Biochemist: The target is small ribosomal subunit protein uS15 from Streptomyces avermitilis.

Target sequence: MSLDAATKKQIITEFGTKEGDTGSPEVQVAMLSRRISDLTEHLKTHKHDHHSRRGLLILVGQRRRLLQYLAKKDIQRFRALVDRLGIRRGAAGAK

Starting minibinder: SEAEKEAALIYALIFIIFDKLTILLKVKDYGKEFRRLVREARRLTRELRAASPKLFQEVVKMIDDSPYLRKVKAALLADSDDDDEEIVIVD

In silico complex, binder last:
Amino acid sequence: MSLDAATKKQIITEFGTKEGDTGSPEVQVAMLSRRISDLTEHLKTHKHDHHSRRGLLILVGQRRRLLQYLAKKDIQRFRALVDRLGIRRGAAGAK
Amino acid sequence: SEAEKEAALIYALIFIIFDKLTILLKVKDYGKEFRRLVREARRLTRELRAASPKLFQEVVKMIDDSPYLRKVKAALLADSDDDDEEIVIVD
Repeated sequence: MSLDAATKKQIITEFGTKEGDTGSPEVQVAMLSRRISDLTEHLKTHKHDHHSRRGLLILVGQRRRLLQYLAKKDIQRFRALVDRLGIRRGAAGAK
Repeated sequence: SEAEKEAALIYALIFIIFDKLTILLKVKDYGKEFRRLVREARRLTRELRAASPKLFQEVVKMIDDSPYLRKVKAALLADSDDDDEEIVIVD
């Protein structure tokens, strides 16, 4: 599922590394994470929607590549991003 | 140190697999991809335990704190590489 403009702007503001940051790994992962969450909720009640299921797996693959890139290039930024994305889940916090 | 960087990367890979496993558990998709990810996670958690017992304990805590991953804790932490193993999902 795609994101509307207001949601994109909120994510850019919250996760951007600088003003106007639309392309950093943090922003891209945050946008993918919102889309993944929306699609996961949809599939809980539409479990035979194979088109959406394939879309979900594609998005998760894209997020995996960005997270691997970030972890390899800057582990502290990776840890900070994971903490922010997992705050509501009580994540143990990557060190 | 290079050892710390290696362990941090293994931890990141485990986190990414756990994130995907959580999604599959939420939508109850227990097919081939689910089984493949459980086996990959098992291998990586063993590698992490050898590389950094401290980060391994953080992985165990991540499993225990998740209502989804907890259902498959035994499978994620098993010492076996048996591909024919039936994965038990505990309510």

Structural biologist: All the structures and outcomes here are computed predictions about the interface, with nothing measured.

Biochemist: What do the binder substitutions L13K and K26E do?

Structural biologist: L13 grazes target Q68, while K26 rests against target T40 and K44, near the similarly charged R89. The calculation sees little difference, so the starting design remains the current lead. The pose shifts, K13 has no steady contact, and binder F15 reaches target F78. E26 forms a salt bridge with target K44 but approaches E41, perhaps trading one repulsion for another.

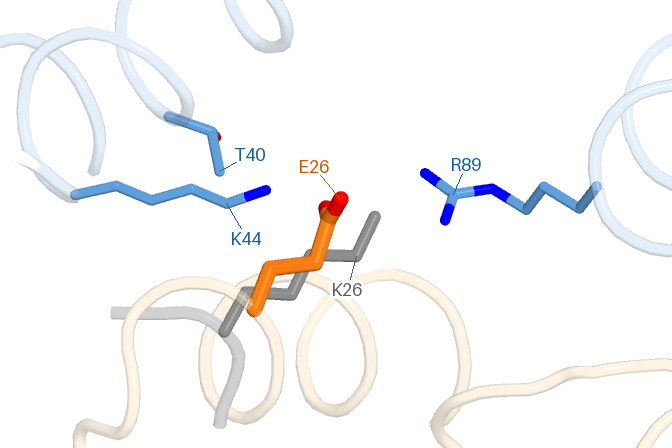
K26E beside target T40, K44 and R89, with the old side chain gray, the new one orange and target residues blue. Only one of the repeated predictions is pictured each time, with dashes for its possible hydrogen bonds; a bond that most other predictions lack is treated as absent in the text.

Biochemist: What about F15V with K26W?

Structural biologist: F15 lies against target V82, and K26 against T40 and K44. This candidate is strongly disfavored by the calculation. No reliable pose emerges, so either shrinking one side chain or enlarging the other could be responsible.

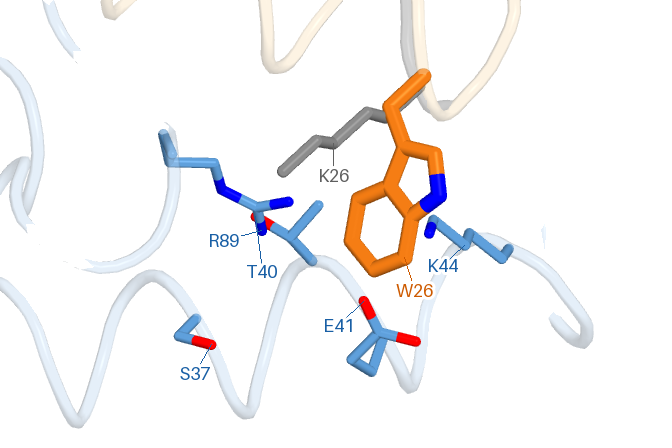
K26W overlaid on the earlier pose, near target T40, E41 and K44.

Biochemist: And K26F with E58Y?

Structural biologist: Besides the same lysine, this replaces E58 in the third helix, which brushes target G93. Predicted binding is far weaker. The binder's placement is uncertain, but an aromatic ring at position 26 is again a suspect.

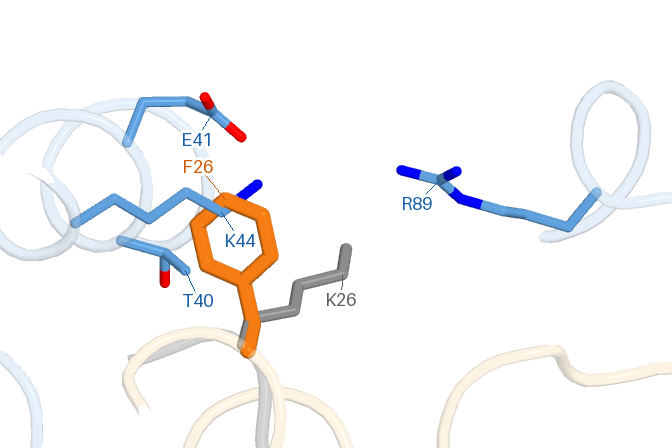
K26F superimposed on the earlier pose, beside target T40, E41 and K44.

Biochemist: How do I23N and K54D fare?

Structural biologist: I23, in the first helix, nestles against target I36 and L56, while K54 has no regular partner. The calculation heavily disfavors the pair and gives no dependable pose. Placing a polar amide in a hydrophobic patch is the likelier cost.

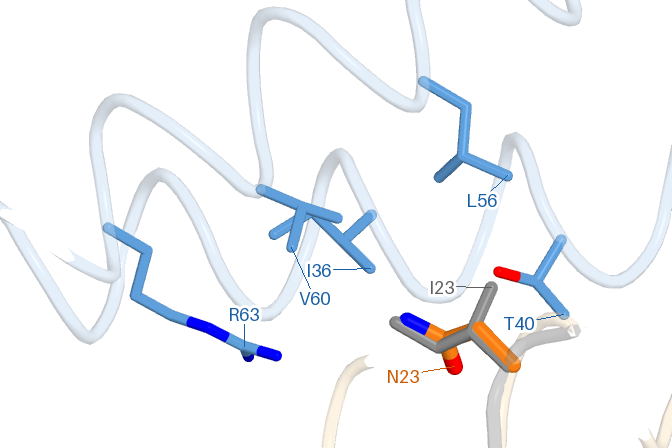
I23N laid onto the earlier pose, among target I36, L56 and V60.

Biochemist: What happens with F15I and K28D?

Structural biologist: F15 contacts target V82, and loop residue K28 has no lasting contact. This candidate is predicted to bind much more tightly and becomes the current lead. I15 lightly touches target V82, I87 and R88, while D28 forms a salt bridge with target K47. The added charge pair, a better hydrophobic fit, or both may contribute.

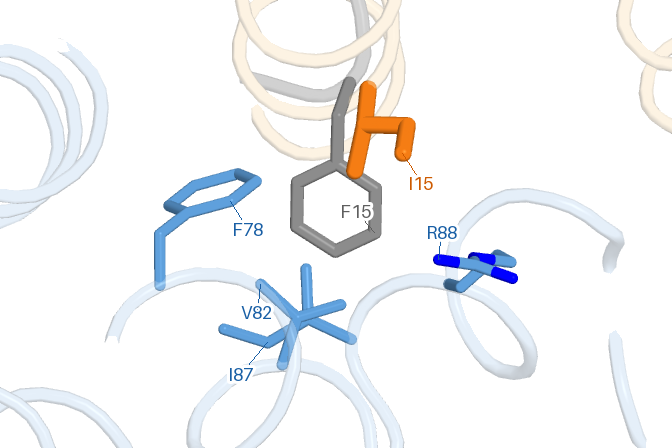
F15I among target F78, V82, I87 and R88.

Biochemist: With those carried forward, what about M62I and S66N?

Structural biologist: M62 skims target R88 and A91; loop residue S66 hydrogen-bonds to the A91 backbone and leans on A92. The prediction is essentially unchanged, and neither is kept. I62 settles against target R88, and N66 grazes I87, R89 and G90. Binder E58 pairs with target R79 while binder L9 loses target A71, so gains and losses may cancel.

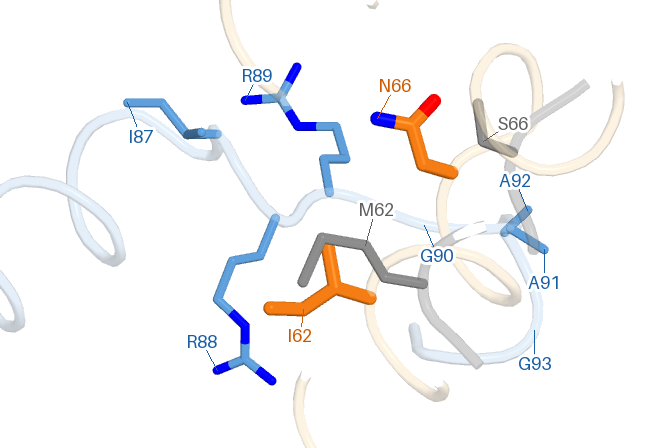
S66N and M62I along target residues I87 through G93.

Biochemist: And I16Q with D29E?

Structural biologist: I16, in the first helix, sits among target R64, L67, Q68 and F78, and loop residue D29 pairs with target R53. The candidate is predicted to bind far more weakly, with no trustworthy pose. Glutamine probably suits that partly oily pocket poorly, though lengthening the acid could also matter.

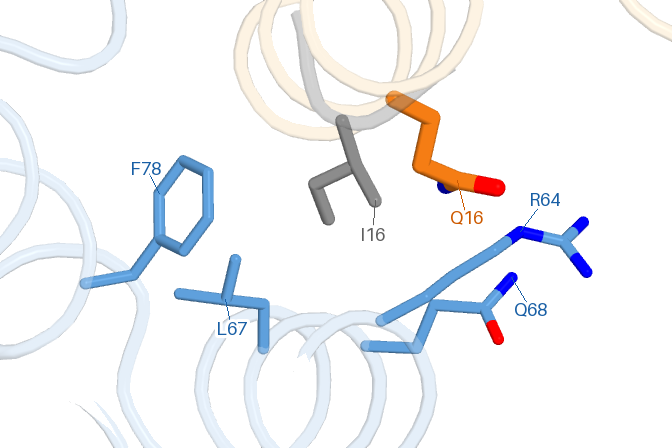
I16Q overlaid on the earlier pose, among target R64, L67, Q68 and F78.

Biochemist: What does L13H with K26W give?

Structural biologist: In the current lead, L13 rests on target Q68, and K26 on T40 and the similarly charged K44. The calculation strongly disfavors this pair and cannot place the binder reliably. Every candidate with an aromatic residue at 26 has fared badly, which suggests a poor fit, although each carries another substitution.

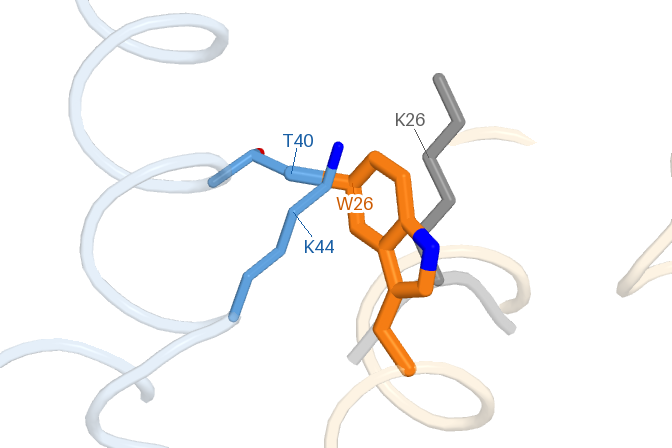
K26W beside target T40 and K44.

Biochemist: How about V27W and R36M?

Structural biologist: V27 fits against target T40, L43 and L56, and its backbone hydrogen-bonds to R53. Binder R36, in the second helix, lies near target R64. Much weaker binding is predicted, without a convincing pose. Tryptophan may be too large for the valine's niche, outweighing any relief of charge repulsion.

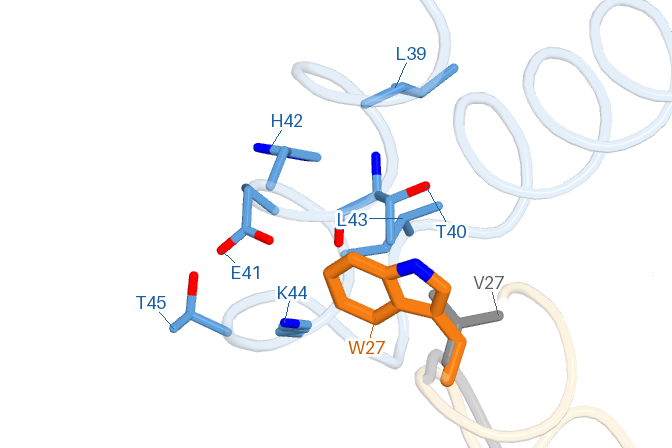
V27W laid onto the earlier pose, near target T40, L43 and K44.

Biochemist: And L13V with D65T?

Structural biologist: L13 contacts target Q68, while D65, in the third helix, brushes target A92 and G93. The calculation disfavors this candidate. V13 loses its contact, and T65 only skims target G90 and A91. Binder M62 gains target R88, but binder L9 loses target A71, so looser packing along the first helix may be the cost.

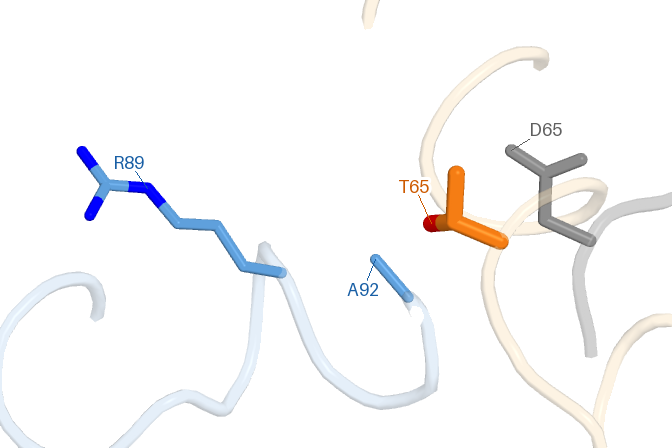
D65T near target R89 and A92.

Biochemist: What comes of D65I with P67I?

Structural biologist: D65 grazes target A92 and G93, and loop residue P67 rests on that same glycine. Binding is predicted to weaken. The pose shifts and neither isoleucine holds a contact, although binder A8, E58 and M62 gain target I75, R79 and R88, respectively. Losing proline may reshape the loop, leaving the added hydrophobic surface unused.

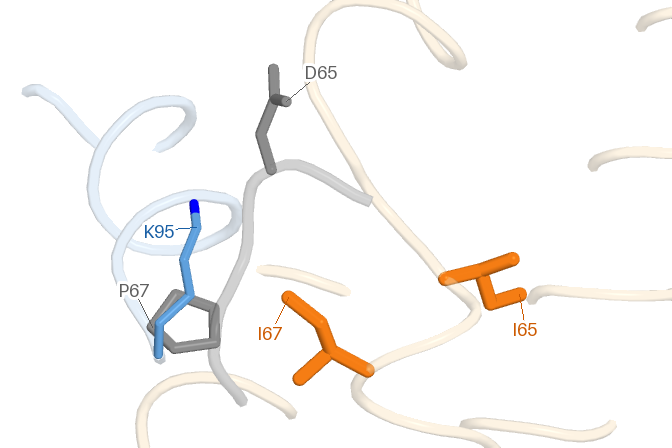
P67I and D65I with target K95, the old binder laid onto the new pose.

Biochemist: What about L13Y with D65N?

Structural biologist: Again, L13 starts on target Q68, and D65 just reaches A92 and G93. This pair is favored by the calculation and joins the current lead. Y13 keeps the Q68 contact, N65 sits against target A92, and binder M62 meets target A91. Closer packing against the target's tail may help, but neither substitution is tested alone.

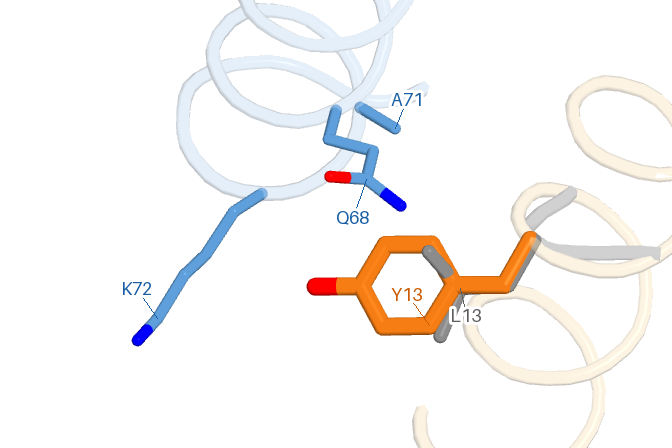
L13Y beside target Q68, A71 and K72.

Biochemist: And K20D with K32P?

Structural biologist: K20, in the first helix, touches target V60 near the positive R64; K32, in the second, has no steady partner. Tighter binding is predicted, and both are carried forward. D20 keeps V60 and forms salt bridges with target R63 and R64. Binder E33 also pairs with R64, and binder L37 lies against it. Turning repulsion into attraction is the likely explanation, though P32, still without a contact, could influence the helix's start.

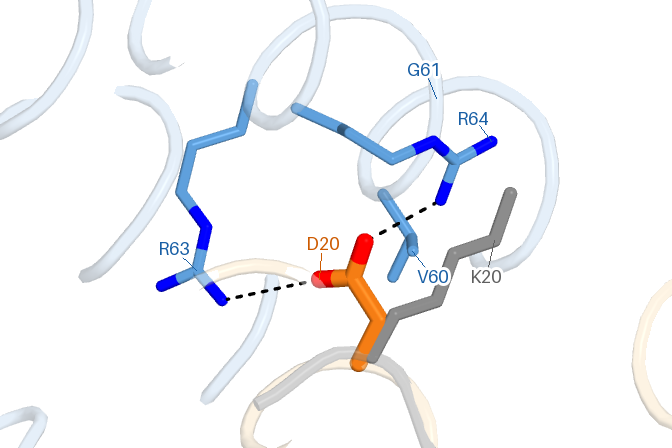
K20D among target V60, R63 and R64.

Biochemist: What if Y13L and D28K restore those starting residues?

Structural biologist: Y13 lies on target Q68, and D28 pairs with target K47. The calculation is about indifferent, so the current lead stands. L13 still contacts Q68, while K28 loses the salt bridge and brushes target R53. This hints that F15I and D65N matter more than their companion substitutions, although the background has changed.

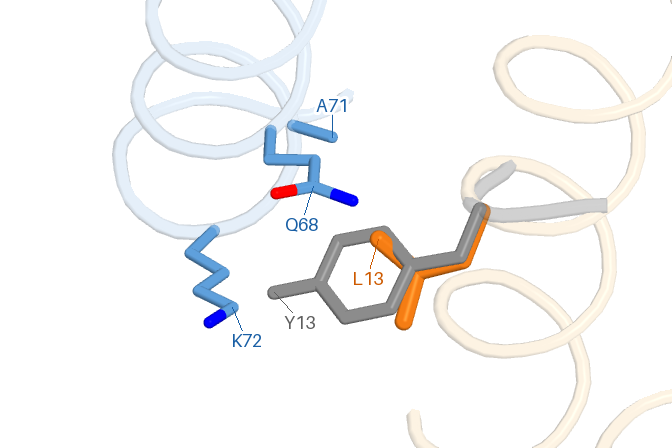
Y13L beside target Q68, A71 and K72.

Biochemist: How do D28E and S66L compare?

Structural biologist: D28 has its bridge to target K47, and S66 now lacks a stable contact. Predicted binding stays about level, and neither is adopted. E28 preserves the bridge, and L66 only grazes target R88 and R89, so the interface apparently gains little.

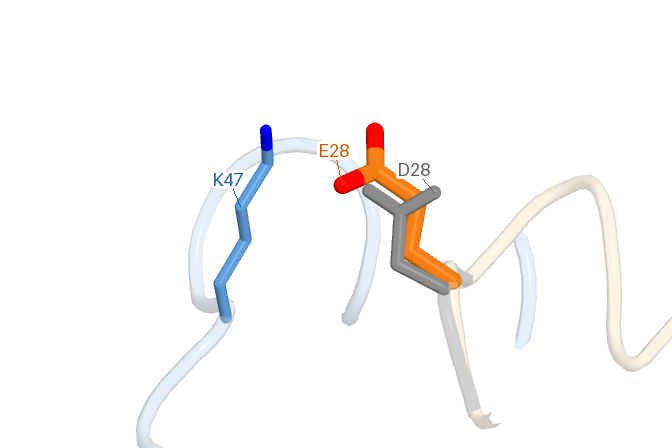
D28E beside target K47.

Biochemist: And S66I with L69V?

Structural biologist: Neither S66 nor L69, in the fourth helix, consistently touches the target. The candidate is neither favored nor disfavored, leaving the current lead in place. I66 skims target R88 while binder I15 loses its contact there, possibly an even exchange. V69 remains without a partner.

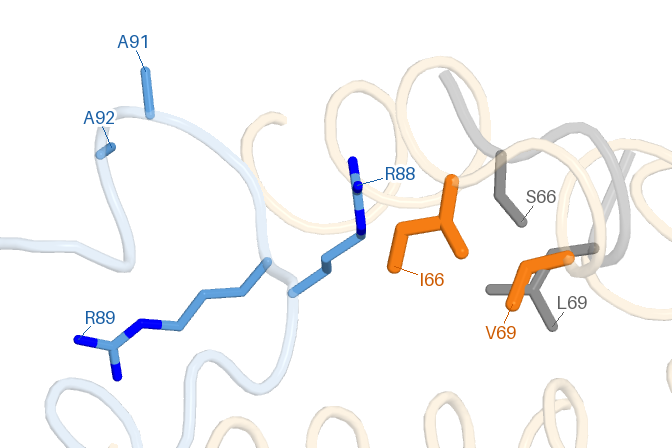
S66I and L69V with target R88, R89, A91 and A92.

Biochemist: Which design comes out best overall?

Structural biologist: The one carrying L13Y, F15I, K20D, K28D, K32P and D65N. It is predicted to bind far more tightly than the start, with a confidently modelled interface.

Final sequence: SEAEKEAALIYAYIIIIFDDLTILLKVDDYGPEFRRLVREARRLTRELRAASPKLFQEVVKMIDNSPYLRKVKAALLADSDDDDEEIVIVD

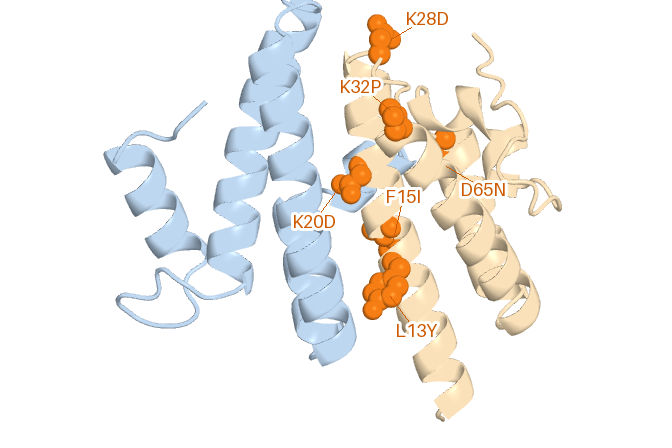
The whole final complex, with the target pale blue, the binder pale orange and side chains that differ from the start as orange spheres.

Biochemist: So what does this target want from a binder?

Structural biologist: The predictions favor a first helix that combines hydrophobic packing with well-placed acids. Binder I16 sits by target L67 and F78, I23 by target I36, L56 and V60, and V27 by target L43 and L56. Binder L9, A12 and I15 extend that surface, and either leucine or tyrosine at 13 can cover target Q68.

Binder D19, D20 and E33 complement the target's R63 and R64 patch, and binder D29 meets target R53. Either acid at binder position 28 reaches target K47, though that bridge appears dispensable. Position 26 seems to tolerate a flexible side chain of either charge.

The calculations argue against aromatic bulk at binder positions 26 and 27, polar amides at 16 and 23, and threonine or isoleucine at 65, while substitutions at 66 offer little. Because every candidate changes two residues, these preferences remain inferences.